User: The target is a zinc finger CGNR domain-containing protein from Tsukamurella.

Target sequence: MFSYDTKSALASAAELVNTAPDATTGRLERLPDEAALRDFVARWGWTGPIPIRPDELDRVYAVRALLRELWDSAADEARAVSLINRMLREAHVLPQLARHDDWPYHLHGWSDETPIAERFLAEPAMGLVDMVRADALDRLRVCSAPDCAGVLVDFTRNSSRRYCDDGCNNRLNVAAYRARRA

Starting nanobody, numbered sequentially along the chain: QVQLQESGGGLVQAGSSLRLACAATGSISSLYSVGWYRQAPGKQRGMVAIIYSSDKTNYADSVKGRFTISRDNAKNTVYLQMNSLKPEDTATYYCHAFHIEDTDDTFTFSTYWGQGTQVTVSS

Co-folded model of the target and the binder:
């Protein structure tokens, strides 16, 4: 299906989008400060010194908004590709793709010293190249829960995932149960 | 499904040491990471220390050099050794686990939290 690196990059990008106040029913900014940003990247296994510029949080907010626009445009392939190419340019990812008889694209050129905002452009953009080449942009979805704008990437074999997490699914099941009893 | 149970909290004087333990149901070696977060009254929950399945570790700047996280796979337990405690370390400490399931049929992740254990450091 897809490499672990592609799955991980896109799962963490979806989780980043879902930190925004407009993504979930709580309307809570889940990255309010630098400490929250450090906690977020630590969860995903970023270790060592990570450069944080004075305006890094605002830069991450801009990247988060661009990723949201990509998810919202996933059904429009031309628009999605345009956004992906913008991400590649802004992260200074020059695609040095070696294709050897259907080998996947290889990512080059970032380090533990790459600032957070640039990594959240570059890593998801390279994973999205894989998604486009596999004709799999339809796996980028907005949550099916009616009060949720959270996003997800569906890596199930049967393309069956429709909710951004189990909490949204559980809320719908509880609401349906209560509606039957009302 | 993973359940986490913290222990080892208490009331101590500044400069003292405590060791927190987080016991897990299921194998902690299969988890992507296990760690400790803390929350003081009126503050947001923040990362303290994380140990990854690779044995790499990550610490908040405020605790580096004083706190050490470790894992004992045989006891299915993660420890936080807290030395040179300060009043600023007063908080509820929560064990946290992050699991990534990557199979032919799915790629999902889950977050698990313990109930919390209180650490109070008096001056």
């Amino acid at each position: 299906m897809f490499s672990y690196d592609t799955k991980s990059a896109l799962a963490s990008a979806a989780e980043l989008v879902n930190t925004a106040p407009d993504a979930t029913t709580g309307r809570l900014e889940r990255l309010p400060d630098e400490a929250a940003l450090r906690d977020f990247v630590a969860r995903w296994g970023w270790t060592g010194p990570i450069p944080i510029r004075p305006d890094e949080l605002d830069r991450v907010y801009a990247v988060r908004a661009l990723l949201r626009e990509l998810w919202d445009s996933a059904a429009d392939e031309a628009r999605a590709v345009s956004l992906i190419n913008r991400m590649l340019r802004e992260a200074h990812v020059l695609p040095q793709l070696a294709r050897h008889d259907d080998w996947p694209y290889h990512l080059h050129g970032w380090s533990d010293e790459t600032p957070i905002a640039e990594r959240f452009l570059a890593e998801p953009a390279m994973g999205l190249v894989d998604m486009v080449r596999a004709d799999a942009l339809d796996r980028l979805r907005v949550c099916s829960a009616p009060d949720c704008a959270g996003v997800l990437v569906d890596f199930t074999r049967n393309s069956s995932r429709r909710y951004c997490d189990d909490g949204c699914n559980n809320r719908l099941n509880v609401a349906a149960y209560r509606a039957r009893r009302a | 499904q993973v359940q986490l149970q913290e222990s080892g909290g208490g009331l101590v004087q500044a400069g003292s040491s405590l060791r927190l333990a987080c016991a897990a149901t299921g194998s902690i070696s299969s988890l992507y990471s296990v760690g400790w977060y803390r929350q003081a009254p009126g503050k947001q929950r923040g990362m303290v220390a994380i140990i990854y399945s690779s044995d790499k570790t990550n610490y908040a700047d405020s605790v580096k050099g004083r706190f050490t996280i470790s894992r004992d796979n045989a006891k299915n337990t993660v420890y936080l050794q807290m030395n040179s405690l300060k009043p600023e370390d007063t908080a509820t400490y929560y064990c946290h686990a992050f699991h990534i399931e990557d199979t032919d049929d799915t790629f999902t992740f889950s977050t698990y939290w313990g109930q919390g254990t209180q650490v109070t450091v008096s001056s």

Model: The complexes are computed models, so every binding outcome is a prediction rather than a measurement.

User: The first step changes binder Ile50 to Phe in CDR2, where the isoleucine rests against target Ala42. What happens?

Model: Predicted binding is reduced. The variant has no reliable placement on the target, perhaps because the ring is too bulky here.

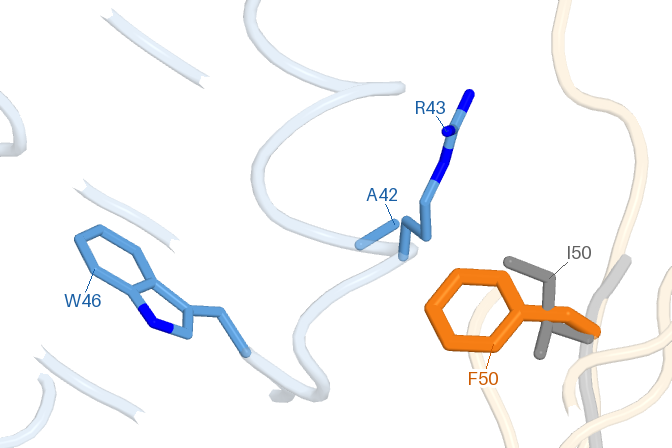
Binder Ile50 to Phe, overlaid on the parent's pose, with the old side chain gray, the new one orange, and target Ala42, Arg43 and Trp46 blue. Throughout, dashed lines are the polar contacts of just the one model drawn; the discussion ignores those that don't recur across predictions.

User: What about Phe107 to Trp in CDR3? The phenylalanine nestles among target Tyr4, Lys7, Ser8, Ala11 and Phe155.

Model: This is a poorer predicted binder, with no dependable complex. The pocket may be too tight for tryptophan.

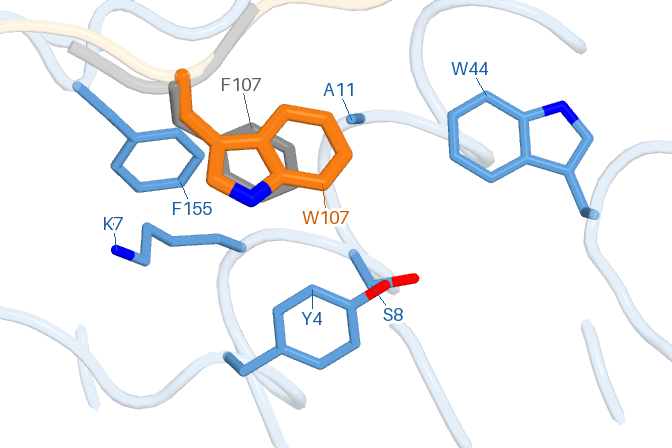
Binder Phe107 to Trp among target Tyr4, Lys7, Ser8, Ala11 and Phe155.

User: And Phe98 to Arg, replacing a CDR3 ring that lies against target Arg43 and Trp44?

Model: Predicted binding is greatly improved, and this becomes the parent sequence. Arg98 still touches Trp44 and forms a salt bridge with target Glu15, which probably outweighs repulsion from nearby Arg43. Target Asp39 now hydrogen bonds to framework Tyr37 instead of the binder's Met47 backbone.

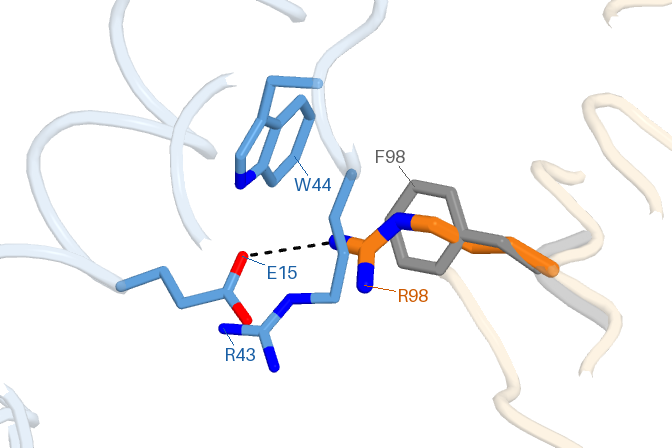
Binder Phe98 to Arg beside target Glu15, Arg43 and Trp44.

User: Next come Arg98 to Pro, Asp105 to Ser, Phe107 to Tyr and Phe109 to Asn, all in CDR3. Arg98 and Asp105 pair with target Glu15 and Arg157 respectively, Phe107 fills its pocket, and Phe109 touches target Trp44 and Asp165.

Model: Predicted binding is sharply reduced, and the binder's position becomes uncertain. Removing the charged partners could contribute, but no substitution is isolated.

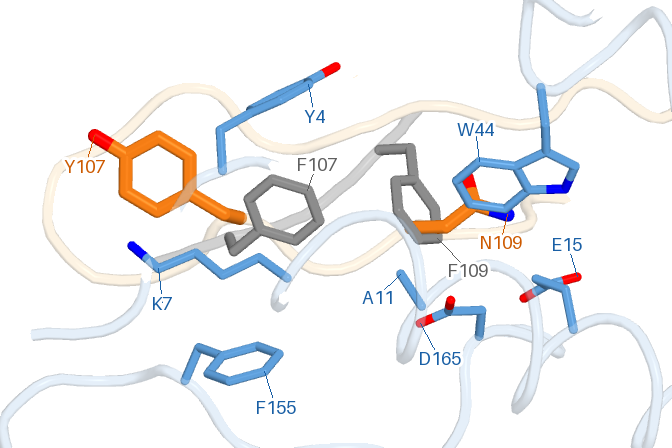
Binder Phe107 to Tyr and Phe109 to Asn near target Tyr4, Trp44 and Phe155.

User: What about Tyr52 to Ala, Arg98 to Lys, Thr106 to Asp and Phe109 to Pro? In CDR2, Tyr52 hydrogen bonds to the target's Ala42 backbone and touches its Gly45 and Thr47. In CDR3, Thr106 grazes target Phe155 and Thr156, while Arg98 and Phe109 meet target Trp44.

Model: The result is a much poorer predicted binder that cannot be placed reliably. Proline may distort CDR3, though the other substitutions could also matter.

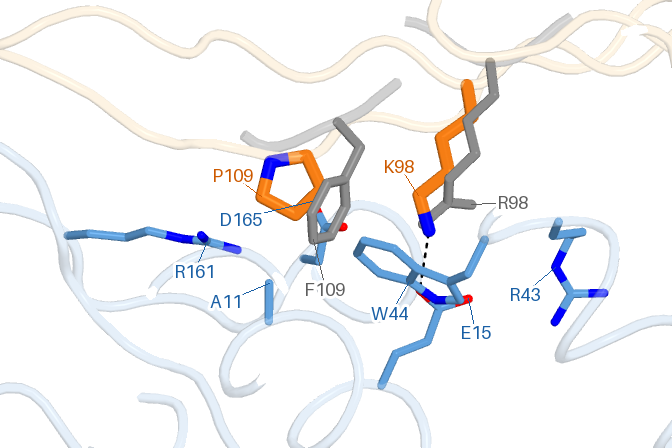
Binder Arg98 to Lys and Phe109 to Pro near target Glu15, Arg43 and Trp44.

User: Another step combines Lys56 to Gly in CDR2 with Arg98 to Met, Asp104 to Glu and Thr106 to Asp in CDR3. Arg98 pairs with target Glu15. The others only brush the target: Lys56 at Thr47, Asp104 at Met1, Phe155 and Arg157, and Thr106 at Phe155 and Thr156.

Model: Predicted binding is improved, and all four enter the parent sequence. Glu104 forms a salt bridge with target Arg157, while Asp106 pairs with target Arg161 and touches target Thr156. Met98 keeps target Trp44 but loses Glu15, and Gly56 makes no lasting contact. The new charge pairs plausibly offset the lost one, although credit cannot be divided.

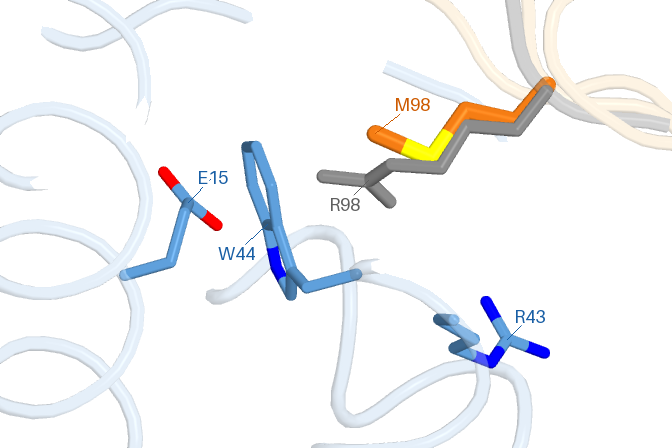
Binder Arg98 to Met beside target Glu15, Arg43 and Trp44.

User: How do Tyr52 to Asn, His96 to Ser and Phe107 to Ile fare? Tyr52 bonds to target Ala42, His96 in CDR3 skims target Arg43, and Phe107 occupies its pocket.

Model: Predicted binding is greatly reduced, with no convincing complex. Isoleucine may fill the pocket poorly, but its effect is not separable.

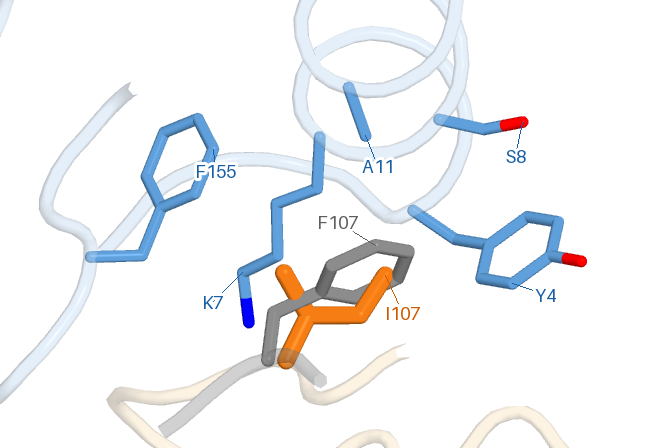
Binder Phe107 to Ile among target Tyr4, Lys7, Ser8, Ala11 and Phe155.

User: And Tyr52 to Gly, Asp106 to Tyr, Thr111 to Pro and Tyr112 to Phe? Tyr52 bonds to target Ala42, and Asp106 pairs with target Arg161. Later in CDR3, Thr111 grazes target Arg43 and Tyr112 has no consistent partner.

Model: This is a far poorer predicted binder, and its placement is unresolved. Removing the Asp106 charge could hurt, as could altering the loops with glycine and proline.

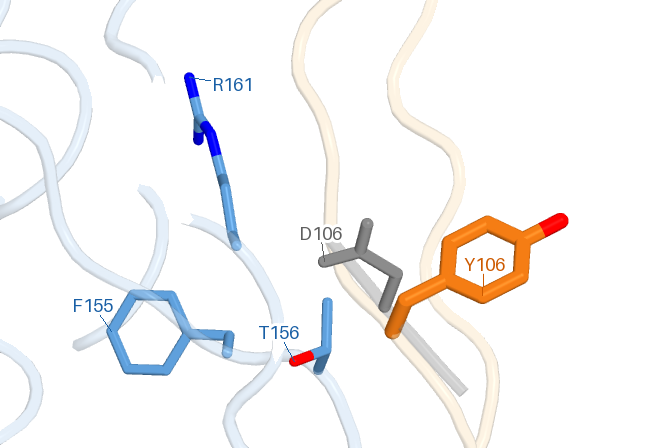
Binder Asp106 to Tyr beside target Phe155, Thr156 and Arg161.

User: Consider Ile50 to Asp, Phe107 to Asn, Phe109 to Arg and Ser110 to Asp. Ile50 meets target Ala42, Phe107 sits in its pocket, and Phe109 now touches target Ala11, Glu15 and Trp44. Ser110 in CDR3 makes no stable contact.

Model: Predicted binding is strongly reduced. No trustworthy arrangement emerges, possibly because so much hydrophobic contact surface turns polar at once.

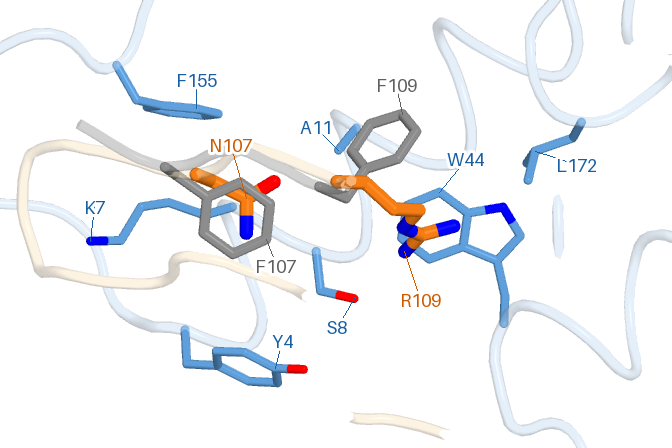
Binder Phe107 to Asn and Phe109 to Arg, overlaid on the parent's pose, near target Tyr4, Ala11, Trp44 and Phe155.

User: What does Phe109 to Arg do alone, replacing the ring against target Ala11, Glu15 and Trp44?

Model: Predicted binding is essentially unchanged, so the parent sequence keeps Phe109. Arginine retains Trp44 and forms a salt bridge with Glu15, but sits near the positive target Arg43, and binder Met98 loses its Trp44 contact. Gains and losses seem to cancel.

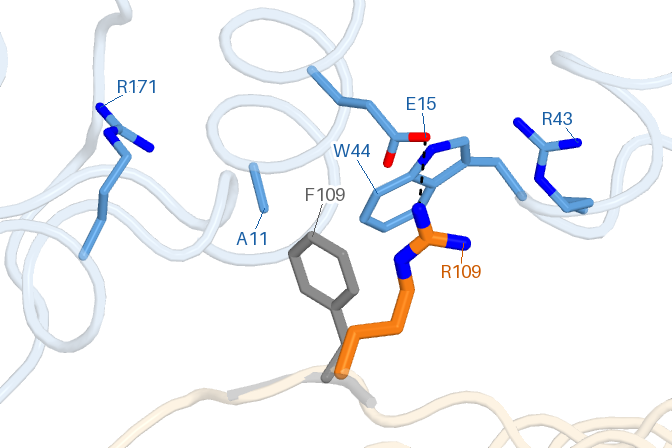
Binder Phe109 to Arg near target Ala11, Glu15, Arg43 and Trp44.

User: What about Tyr52 to Phe, Asp106 to Gly and Phe109 to Glu? Their target partners include Ala42, Arg161 and Glu15, respectively.

Model: They give a much poorer predicted binder with no well-defined complex. Likely contributors include the missing tyrosine hydroxyl, the missing Asp106 charge and a new acid near target Glu15.

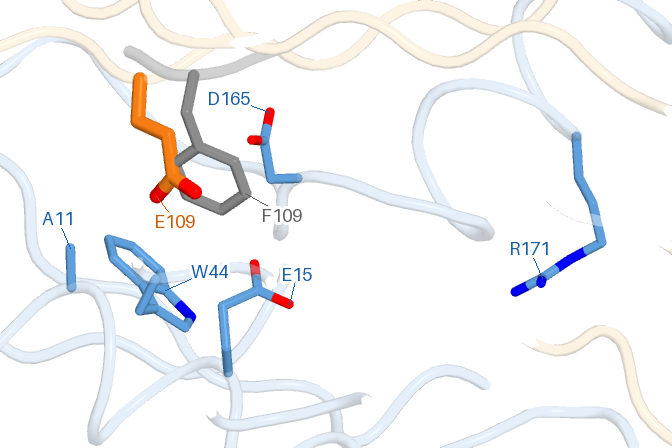
Binder Phe109 to Glu near target Ala11, Glu15, Trp44 and Asp165.

User: And Asp105 to Phe? The aspartate holds target Arg157 through a salt bridge and a hydrogen bond between backbones.

Model: Predicted binding is greatly reduced. The backbone bond survives and the ring lies against Arg157, but the salt bridge disappears, as does the one between binder Asp106 and target Arg161. Packing apparently cannot replace charge here.

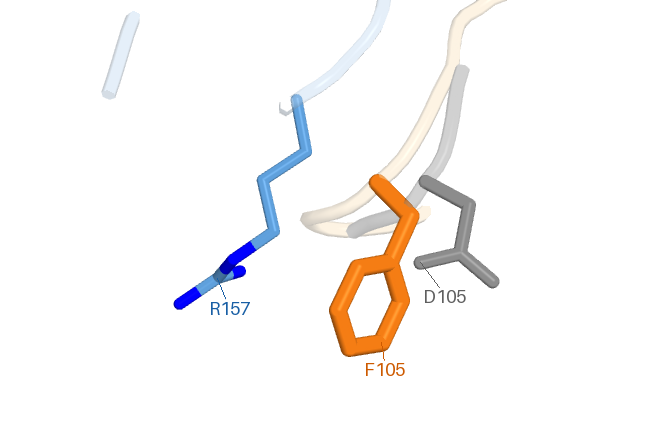
Binder Asp105 to Phe beside target Arg157.

User: The next step has Tyr32 to Arg, Ile50 to Phe, Tyr52 to Leu and Glu104 to Asp. In CDR1, Tyr32 touches target Trp44 and Gly45 and hydrogen bonds to the Trp44 backbone. Ile50 and Tyr52 meet target Ala42, and Glu104 pairs with target Arg157.

Model: This is a far poorer predicted binder, without a credible placement. Ile50 to Phe is unfavorable alone and may contribute again.

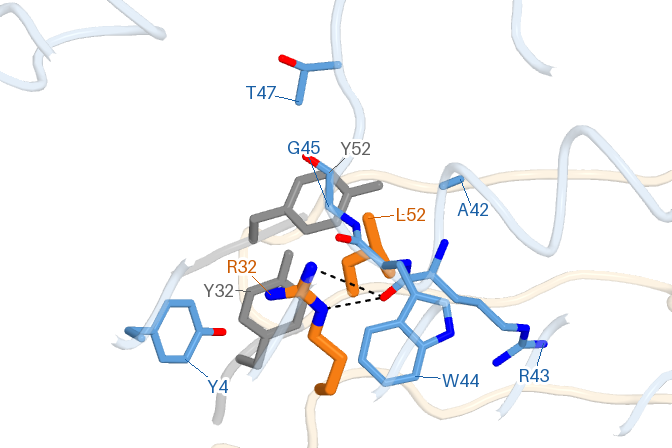
Binder Tyr32 to Arg and Tyr52 to Leu near target Ala42, Trp44, Gly45 and Thr47.

User: What follows from Asp106 to Ser? The aspartate touches target Thr156 and pairs with target Arg161.

Model: Predicted binding is sharply reduced. Serine only brushes target Phe155 and Thr156, and binder Tyr32 loses contact with target Gly45. This isolated substitution suggests that the Arg161 salt bridge matters considerably.

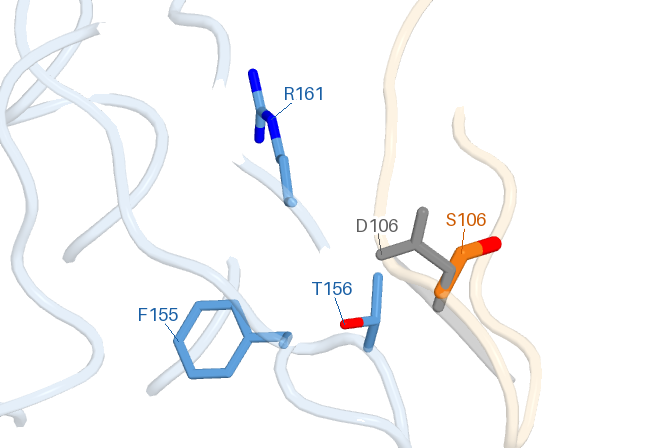
Binder Asp106 to Ser beside target Phe155, Thr156 and Arg161.

User: How about Thr57 to Pro in CDR2, with Asp102 to Gly, Thr111 to Val and Tyr112 to Arg in CDR3? Asp102 touches target Tyr4 and forms a salt bridge with target Lys7. Thr57 and Thr111 graze target Thr47 and Arg43 respectively, and Tyr112 lacks a regular partner.

Model: Predicted binding is greatly reduced, and the complex is uncertain. Losing the Lys7 pairing or straining CDR2 with proline could be responsible.

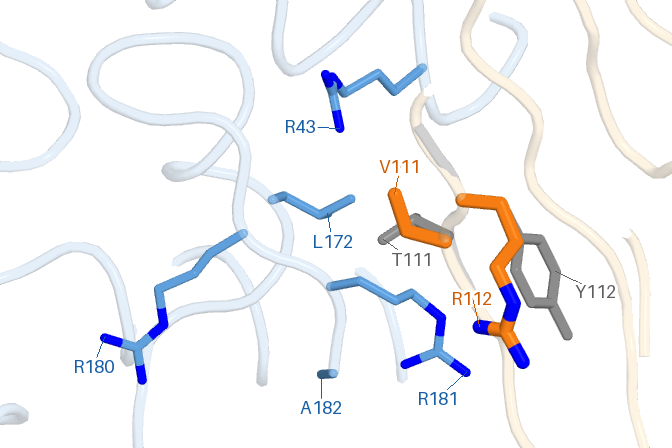
Binder Thr111 to Val and Tyr112 to Arg, overlaid on the parent's pose, with target Arg43, Leu172, Arg180 and Arg181.

User: And Phe109 to Val, where the ring contacts target Ala11, Glu15 and Trp44?

Model: It is a better predicted binder, and Val109 joins the parent sequence. Valine keeps only the Trp44 contact, while framework Met47 gains packing against target Asp39. A compact hydrophobic group may fit more easily, but the contacts do not clearly explain the gain.

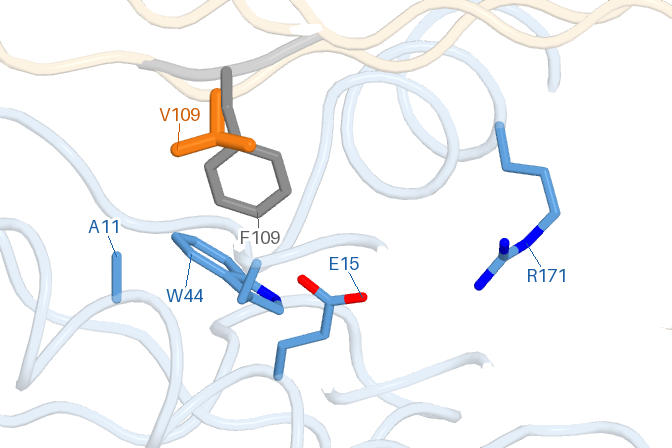
Binder Phe109 to Val near target Ala11, Glu15 and Trp44.

User: What about Phe107 to Thr, in the pocket of target Tyr4, Lys7, Ser8, Ala11 and Phe155?

Model: Predicted binding is strongly reduced, with no reliable placement. Threonine is probably too small and polar to replace the ring.

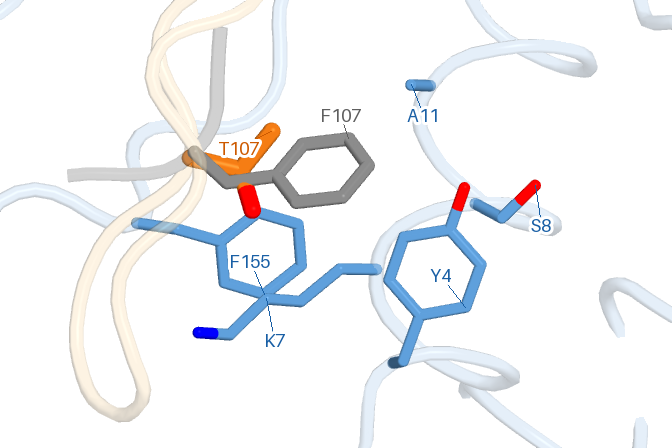
Binder Phe107 to Thr among target Tyr4, Lys7, Ser8, Ala11 and Phe155.

User: And Tyr32 to Leu, Tyr52 to Ala and Met98 to Arg? The tyrosines hydrogen bond to the target backbone at Trp44 and Ala42 respectively, and Met98 lies against target Arg43 and Trp44.

Model: Predicted binding is improved, and all three are kept. Leu32 touches target Trp44 and Ala52 touches target Gly45, without the tyrosines' hydrogen bonds. Arg98 regains the salt bridge with target Glu15. Binder Ser33 now hydrogen bonds to the target's Arg43 backbone, and binder Tyr37 to target Asp39 and Arg43. Smaller side chains may let this face settle differently, though the restored charge pair could also explain the gain.

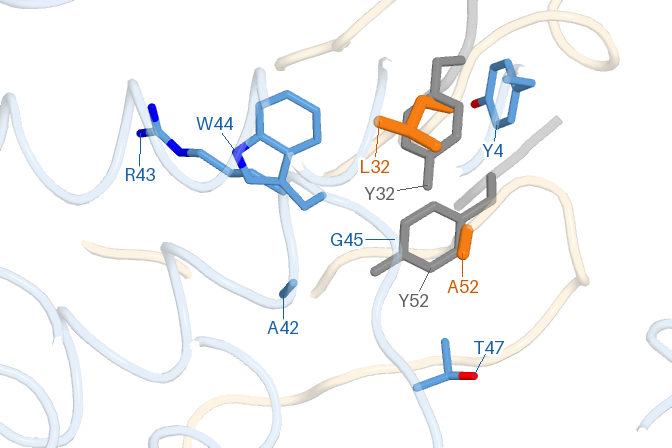
Binder Tyr32 to Leu and Tyr52 to Ala near target Ala42, Arg43, Trp44 and Gly45.

User: Which design is best overall?

Model: This one, a far better predicted binder than the start: QVQLQESGGGLVQAGSSLRLACAATGSISSLLSVGWYRQAPGKQRGMVAIIASSDGTNYADSVKGRFTISRDNAKNTVYLQMNSLKPEDTATYYCHARHIEDTEDDFTVSTYWGQGTQVTVSS

It carries Tyr32 to Leu, Tyr52 to Ala, Lys56 to Gly, Phe98 to Arg, Asp104 to Glu, Thr106 to Asp and Phe109 to Val.

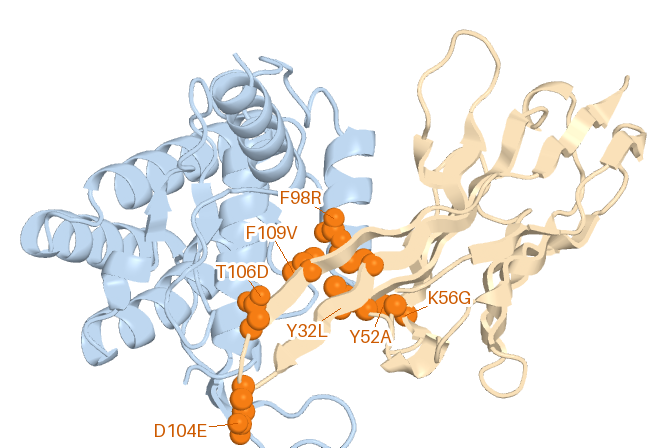
The final complex, with the target pale blue, the binder pale orange and side chains that differ from the start as orange spheres.

User: What does this target want from a binder?

Model: The predictions favor an acidic stretch in CDR3: Asp102 facing target Lys7, Glu104 and Asp105 facing target Arg157, and Asp106 facing target Arg161. Single substitutions give the clearest support for the acids at 105 and 106. Beside them, Phe107 suits the pocket by target Tyr4 and Phe155 better than either tryptophan or threonine.

Around target Ala42 to Trp44, they favor modest hydrophobic side chains, namely binder Ile50 and Val109, with Arg98 reaching target Glu15 and Ser33 and Tyr37 supplying hydrogen bonds. Binder Leu32 and Ala52 fit this face too, but are supported only in combination.

The predictions argue against replacing binder Phe107, neutralizing Asp105 or Asp106, and putting a bulky ring at position 50. New loop prolines also deserve caution, since every variant with one is a much poorer predicted binder, although each carries other substitutions too.